# Side-chain substitutions in a nanobody against a DUF1902 protein

The target is a DUF1902 domain-containing protein from Pseudohalocynthiibacter aestuariivivens: MKNRLINITATWDGKTGIWVATSTDVQGLAIEAERPEDLESKAETAIANLLGLSDAEALDVIIRFQWIA

The starting binder is a 125-residue nanobody: QVQLQESGGGLVQPGGSLRLSCAASGLTSSTNAIGWFRQAPGKEREFVAMIRWISGRTDYADSVKGRFTISRDNGKNTVYLQMDSLKPEDTAVYYCAASTYYRRRPRGEEYYDSWGQGTQVTVSS

A model of the two together, with the target as the first chain:
Amino acid sequence: MKNRLINITATWDGKTGIWVATSTDVQGLAIEAERPEDLESKAETAIANLLGLSDAEALDVIIRFQWIA
Amino acid sequence: QVQLQESGGGLVQPGGSLRLSCAASGLTSSTNAIGWFRQAPGKEREFVAMIRWISGRTDYADSVKGRFTISRDNGKNTVYLQMDSLKPEDTAVYYCAASTYYRRRPRGEEYYDSWGQGTQVTVSS
Repeated sequence: MKNRLINITATWDGKTGIWVATSTDVQGLAIEAERPEDLESKAETAIANLLGLSDAEALDVIIRFQWIA
Repeated sequence: QVQLQESGGGLVQPGGSLRLSCAASGLTSSTNAIGWFRQAPGKEREFVAMIRWISGRTDYADSVKGRFTISRDNGKNTVYLQMDSLKPEDTAVYYCAASTYYRRRPRGEEYYDSWGQGTQVTVSS
């Protein structure tokens, strides 16, 4: 089993009260959420969609979040 | 670097309660989760519970669900495992572990990259 590591930087925008996330590993990844658990869920979906992953391939993805507040 | 120190283990009678503590230092902006594993003599280390560091969401092994509660103290970077209705089969060395990587259900020990020394819990008459 081979894991695929995706790095995501999640930055808190105090003016709007949201987390905004991008990644240098996944071109076009731009997601946002008010709650961290929603951002985590959106990241799973966005990575699979942007990279065209099957359900099986998506299970091999691991994410390193860096949370910047 | 992340350092984890367990405490609170001991001898308790069946039906009793214990609370384990895990004091964490060196946590970073990438800390994903802190969890508890346990290992009984002659067995593989197994998942017990975890808490997501940022979101506070929790997960539990089926064998402890409803009896154990994981929580954290934001002010002290301390994670607790409240163990109620203890049974002899809960006897084990309990380990605190920390993960840098997000996965939806990180129950495998391979997803945890920092480990404490362990604390012994013995449930016996």

The site combines a target strand, running from Val61 to Ile68, with a helix bearing Pro36 and the acidic Glu37, Glu40 and Glu44. The binder's CDR1 meets the strand, CDR2 lies near Pro36 and Trp67, and CDR3 spans strand and helix. Numbering is sequential along each chain and follows no antibody scheme.

All structures and binding outcomes here are computed predictions, with nothing measured. Each trial is compared with the parent, the best design up to that point.

## Trial 1: S30D

Swapping in S30D is predicted to weaken binding. In the parent, CDR1's Ser30 rests against target Arg64 and hydrogen-bonds to both that residue and the Phe65 backbone. Aspartate might seem a natural partner for arginine, but the variant yields no reliable model of the complex, and the parent stays.

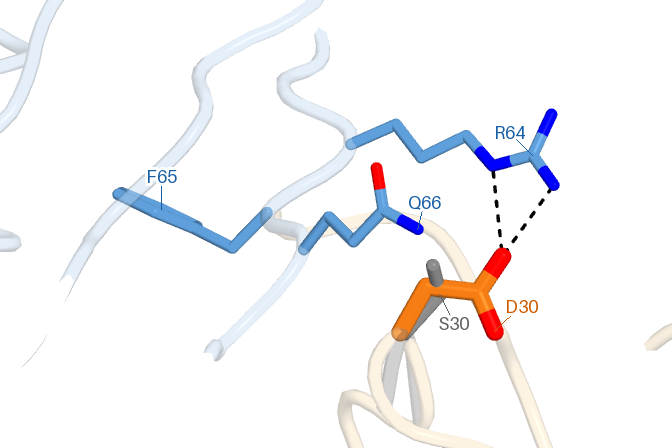
S30D beside target Arg64, Phe65 and Gln66, with the old side chain gray, the new one orange and target residues blue. Only one of the repeated predictions is pictured each time, with dashes for its possible hydrogen bonds; the description keeps to bonds found in a majority of the models.

## Trial 2: I54L

The predicted effect of I54L on binding is essentially null. Leucine at this CDR2 position covers target Pro36 and Trp67 just as isoleucine does, although binder Ser30 and Thr100 each lose an interaction with Arg64. This hydrophobic patch appears to accept either isomer, and the parent is unchanged.

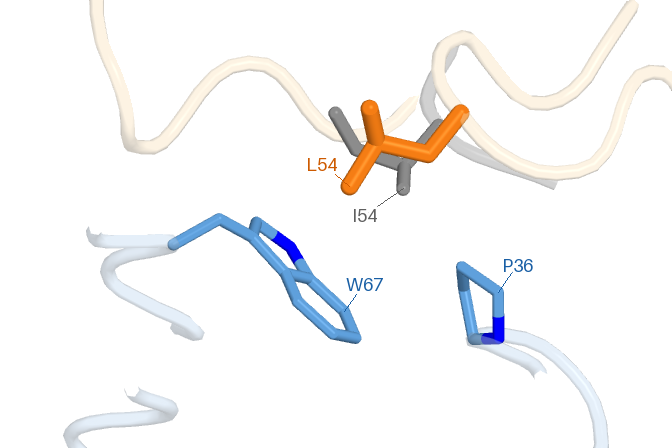
I54L with target Pro36 and Trp67.

## Trial 3: Y101E

With Y101E, the complex is expected to be more stable. Tyr101 in CDR3 lies across target Leu5, Ile62 and Arg64. Glutamate gives up Leu5, keeps Ile62 and forms a salt bridge with Arg64, while binder Arg104 adds packing against Glu44. The charge pair seems to outweigh the loss of Ser30's hydrogen bonds and packing. Y101E is carried forward.

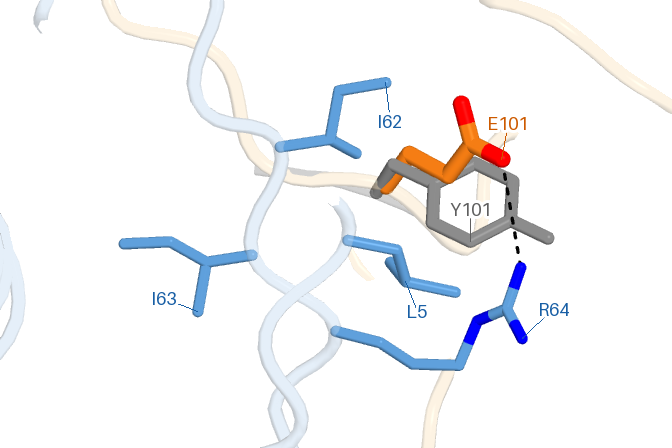
Y101E with target Leu5, Ile62, Ile63 and Arg64.

## Trial 4: R103Y

Introducing R103Y should, by prediction, leave a much weaker binder. Arg103 in CDR3 leans on target Ile62, a contact that its long, flexible side chain can make while keeping the charge exposed. A rigid ring may fit poorly here, but the variant's placement is too uncertain to show this. Arginine stays.

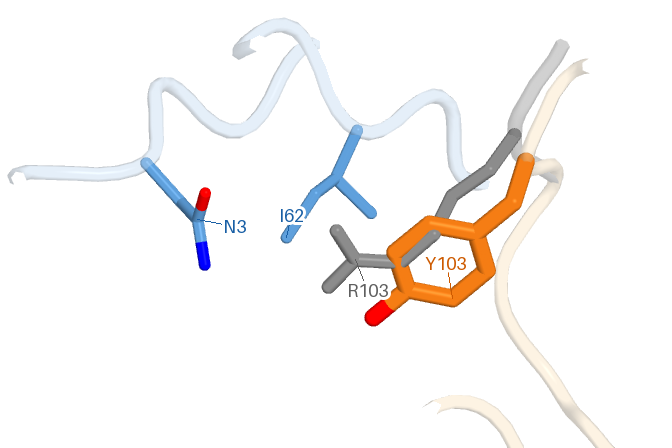
R103Y with target Asn3 and Ile62.

## Trial 5: S30G/I54F

The computed effect of S30G/I54F is favorable. Binder Ser30 by now only grazes the strand, and glycine likewise just brushes Phe65 and Gln66. Phe54 gives up target Pro36 but retains Trp67, pairing two aromatic side chains, and neighboring Ser55 gains a hydrogen bond to target Glu40. Neither substitution is tested alone, so the credit cannot be divided. Both enter the parent.

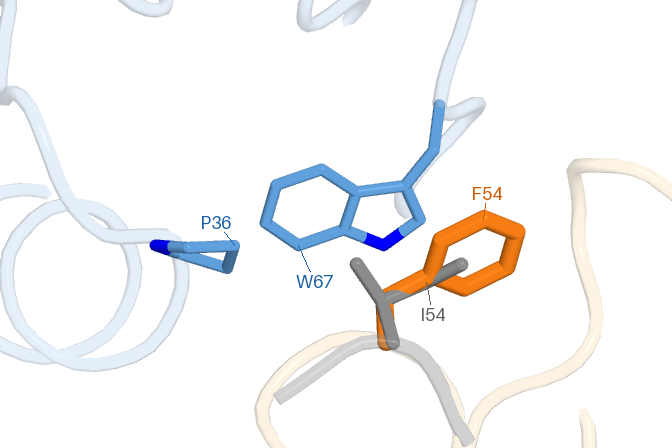
I54F with target Pro36 and Trp67.

## Trial 6: R104Q

Once the binder acquires R104Q, the modelled complex is more stable. Arg104 in CDR3 packs against target Glu44 and Leu59 and forms a salt bridge with the former. Glutamine keeps both packing contacts without the bridge. The contacts do not explain the gain, though they suggest that this charge pair is dispensable. R104Q is kept.

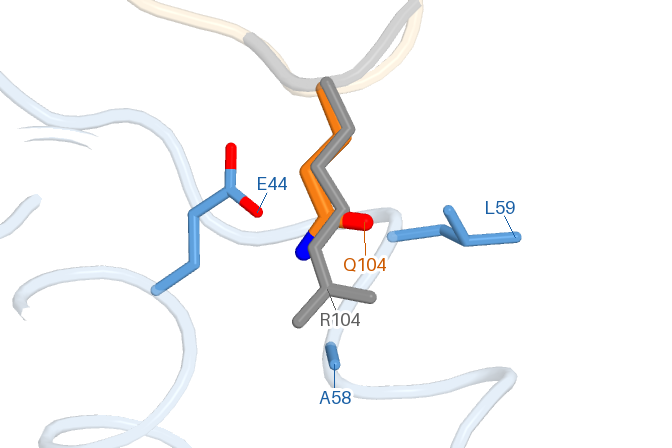
R104Q with target Glu44, Ala58 and Leu59.

## Trial 7: E101W

Swapping in E101W gives a far weaker binder in the prediction. Tryptophan offers more surface for target Ile62 but cannot replace glutamate's salt bridge to Arg64. That loss is a plausible cause, although no dependable bound structure emerges. Glu101 remains.

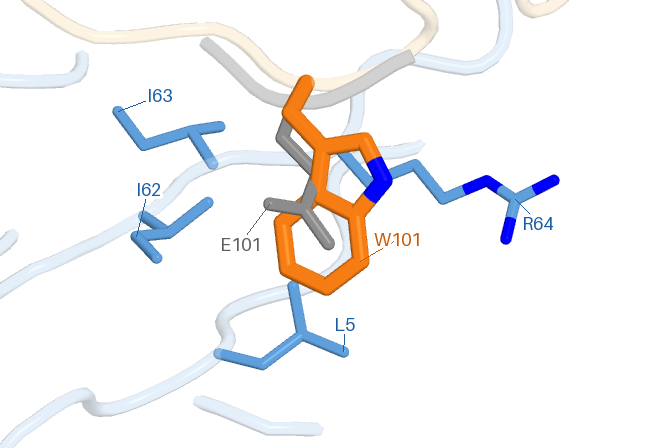
E101W with target Leu5, Ile62, Ile63 and Arg64.

## Trial 8: N32E

For N32E, the predicted effect is unfavorable. Neither asparagine nor glutamate at this CDR1 position touches the target consistently, yet the interface shifts. Binder Phe54 gains Trp19 and Pro36, and Arg57 pairs with Glu44. Meanwhile, binder Ser29 loses its hydrogen bonds to Gln66 and the Trp67 backbone, and the Glu101–Arg64 bridge breaks. The new contacts apparently fail to repay those lost along the strand, and Asn32 stays.

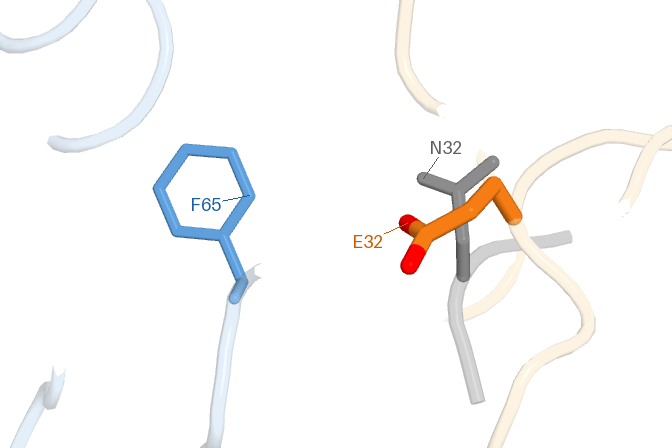
N32E with target Phe65.

## Trial 9: Q104K

If the binder takes on Q104K, the complex is expected to be less stable. Lysine still packs against target Glu44, but it forms no salt bridge and loses glutamine's contact with Leu59. Since arginine also trails glutamine, a neutral side chain seems to suit this position despite the nearby acid. Gln104 is retained.

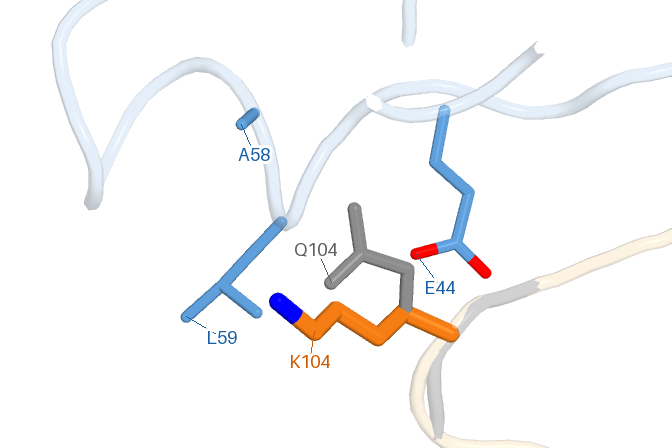
Q104K with target Glu44, Ala58 and Leu59.

## Trial 10: S29F

Exchanging serine for phenylalanine in S29F is predicted to weaken binding greatly. Ser29 in CDR1 hydrogen-bonds to target Gln66 and pairs backbone to backbone with Trp67. A bulky ring may obstruct that close approach, though the model cannot place this variant with confidence. The parent stands.

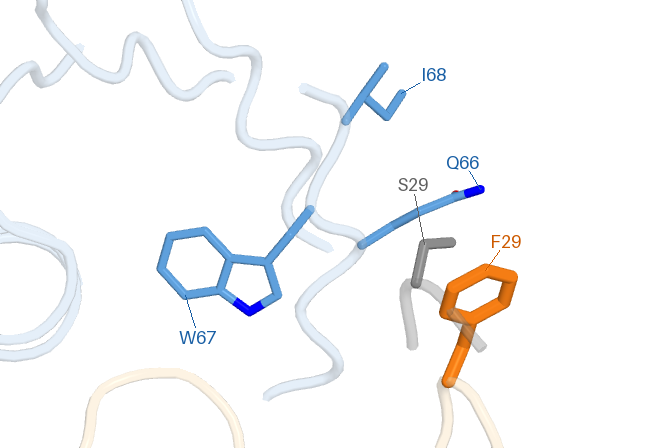
S29F with target Gln66, Trp67 and Ile68.

## Trial 11: R103V

The computed effect of R103V is strongly unfavorable. Valine packs against target Ile62 just as arginine does, so the contacts leave the drop unexplained. Arginine's reach or its charge near an acidic surface may matter, as may its influence on the shape of CDR3. Valine is not adopted.

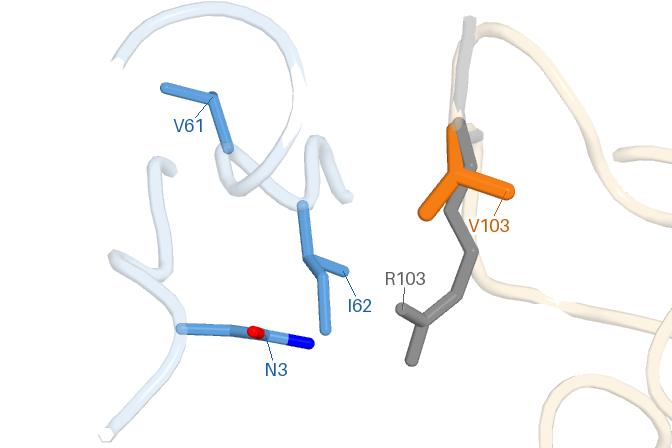
R103V with target Asn3, Val61 and Ile62.

## Trial 12: E101W/R103V

With E101W/R103V, the predicted complex is much less stable. The pair replaces both binder residues that rest on target Ile62 and removes the acid that meets Arg64. No trustworthy arrangement results. Each substitution is very costly alone, and neither rescues the other, so the parent is kept.

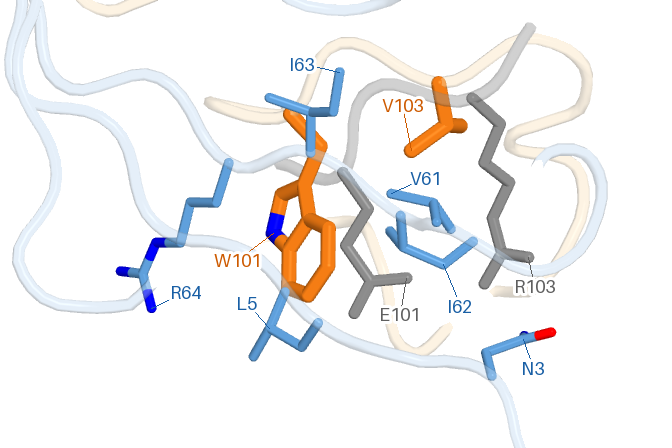
E101W/R103V with target Asn3, Leu5, Val61, Ile62, Ile63 and Arg64.

## Trial 13: N32E/R103V

Swapping in N32E/R103V is expected to leave a weaker binder. Glu32 skims target Phe65, and Val103 makes only glancing contact with Val61 and Ile62. The shift seen with N32E alone returns, with Phe54 and Arg57 gaining partners as Ser29 and Glu101 lose their polar bonds. The penalty is milder than for R103V alone, perhaps because the shifted arrangement depends less on position 103. Neither substitution is kept.

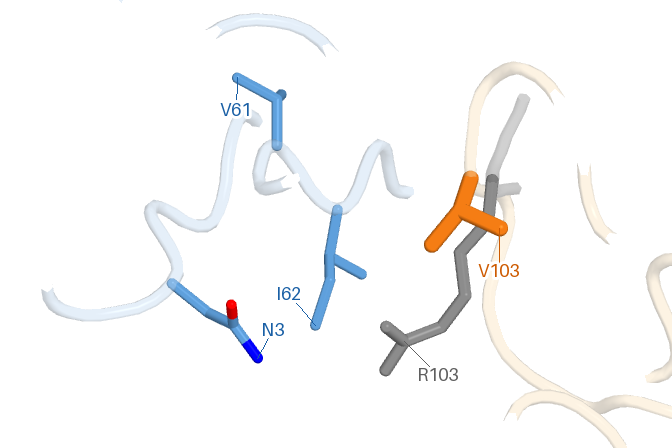
R103V with target Asn3, Val61 and Ile62.

## Trial 14: E101Y

The predicted effect of E101Y is a large loss of binding. Restoring the starting tyrosine removes the salt bridge to target Arg64 and leaves the binder without a well-defined position. Like the tryptophan result, this points to charge being more useful here than aromatic surface. Glu101 stays.

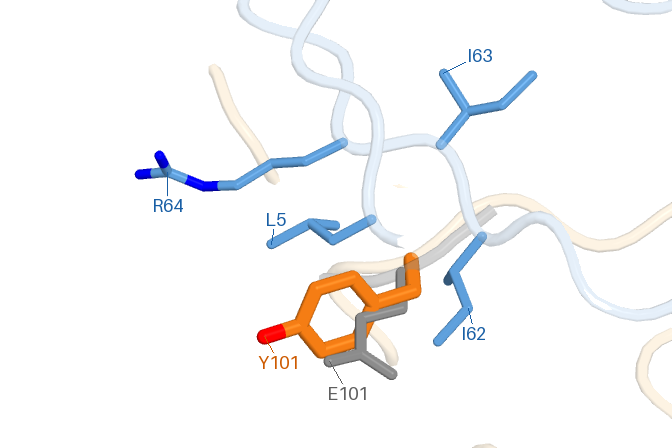
E101Y with target Leu5, Ile62, Ile63 and Arg64.

## Trial 15: N32E/E101W

Assuming the binder acquires N32E/E101W, the modelled complex is far less stable. Trp101 spreads over target Leu5, Ile62 and Arg64, while Glu32 lightly touches Ile63, Arg64 and Phe65. Binder Phe54 and Arg57 gain the same partners as with N32E alone, and Ser29 again loses its hydrogen bonds. Broader packing seems a poor exchange for those bonds and the Arg64 bridge, and the pair is dropped.

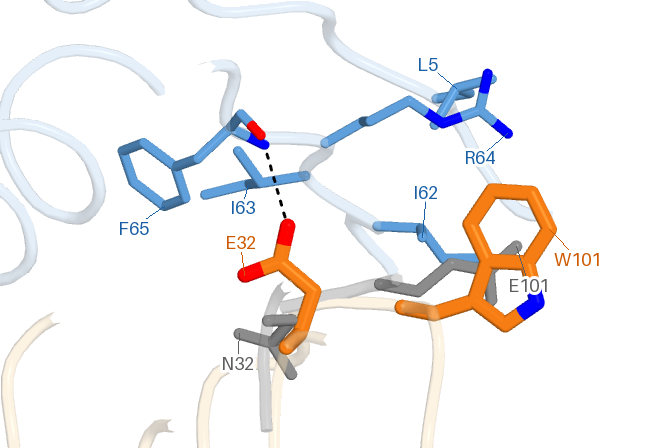
N32E/E101W with target Leu5, Ile62, Ile63, Arg64 and Phe65.

## Trial 16: G30N

Introducing G30N makes the binder much weaker, according to the prediction. Glycine lies just within reach of target Phe65 and Gln66, whereas asparagine finds no lasting partner. The interface shifts as it does with N32E, gaining contacts at binder Phe54 and Arg57 but losing Ser29's hydrogen bonds and the Glu101 bridge. Given the earlier aspartate result, CDR1 may need a very small residue here. Gly30 remains.

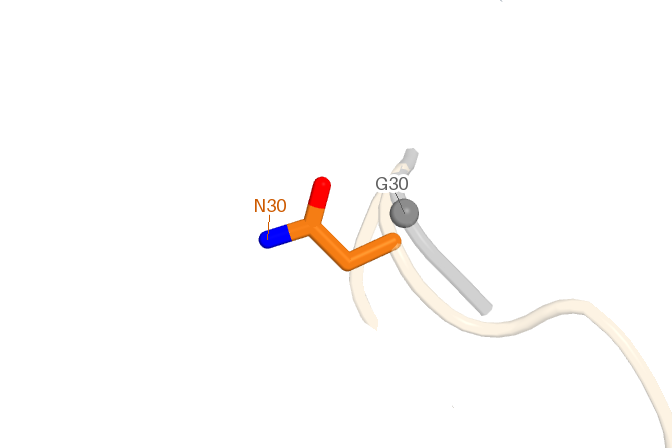
G30N, with the old binder laid onto the new pose and no target residue close enough to be drawn.

## Trial 17: Q104T

For Q104T, the computed effect on binding is strongly unfavorable. Threonine keeps target Leu59 but loses Glu44, and neighboring binder Arg105 loses its own contact with Leu59. Neutrality alone is therefore insufficient: the position probably also needs the length to span both target residues. Glutamine is retained.

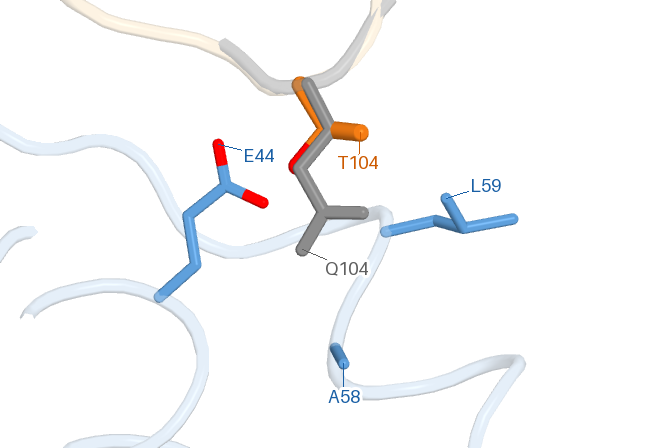
Q104T with target Glu44, Ala58 and Leu59.

## Trial 18: G30S/R103V

With G30S/R103V, the complex is predicted to be much less stable. Ser30 brushes target Phe65 and Gln66 as glycine does, and Val103 keeps the Ile62 contact, but binder Arg105 comes away from Leu59. R103V alone causes a large loss, so the result says little about serine. The parent is unchanged.

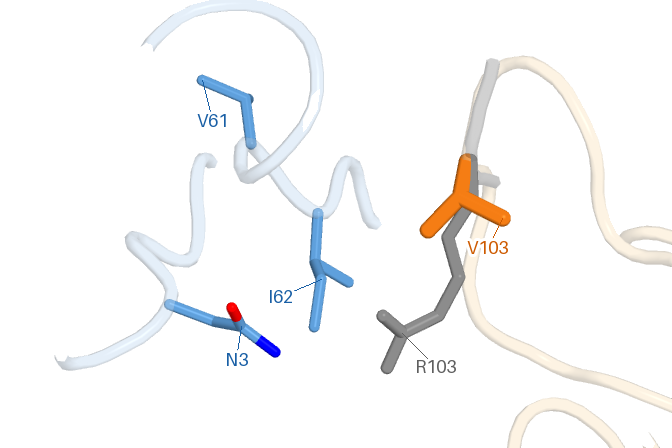
R103V with target Asn3, Val61 and Ile62.

## The resulting design

The best design overall carries S30G/I54F/Y101E/R104Q: QVQLQESGGGLVQPGGSLRLSCAASGLTSGTNAIGWFRQAPGKEREFVAMIRWFSGRTDYADSVKGRFTISRDNGKNTVYLQMDSLKPEDTAVYYCAASTEYRQRPRGEEYYDSWGQGTQVTVSS

It is predicted to bind far better than the starting nanobody, and its interface is modelled with confidence.

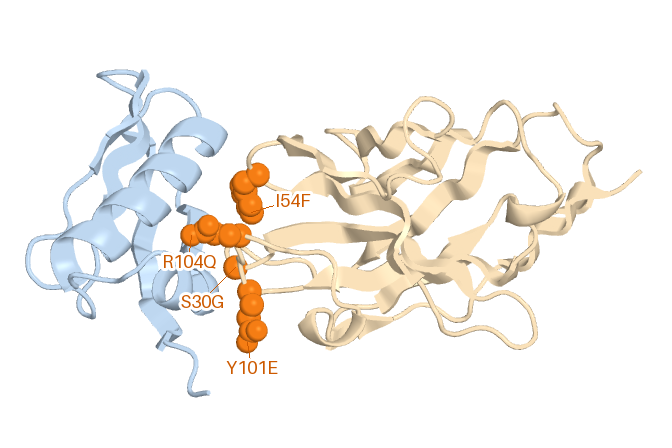
The whole final complex, with the target pale blue, the binder pale orange and side chains that differ from the start as orange spheres.

## What the target asks of a binder

The predictions favor a binder that holds the target strand at two points, with Ser29 paired to the Trp67 backbone and Tyr102 to that of Ile63. Tyr102, never varied here, also packs against Glu40, Glu44 and Phe65 and hydrogen-bonds to Glu44. In CDR3, the preferred side chains are an acid at 101 facing target Arg64, arginine at 103 over Ile62, and a long, neutral glutamine at 104 spanning Glu44 and Leu59, with Arg105 also resting on Leu59.

In CDR2, position 54 suits a hydrophobic side chain against target Trp67, and phenylalanine there is favored in combination with Gly30. Binder Ser55 and Arg57 meet the acidic helix through a hydrogen bond and a salt bridge to Glu40.

The predictions disfavor phenylalanine at binder position 29, aspartate or asparagine at 30, glutamate at 32, aromatics at 101, tyrosine or valine at 103, and basic residues or threonine at 104. Extra contacts around CDR2 do not improve predicted binding when they come at the cost of Ser29's hydrogen bonds and the Glu101–Arg64 salt bridge.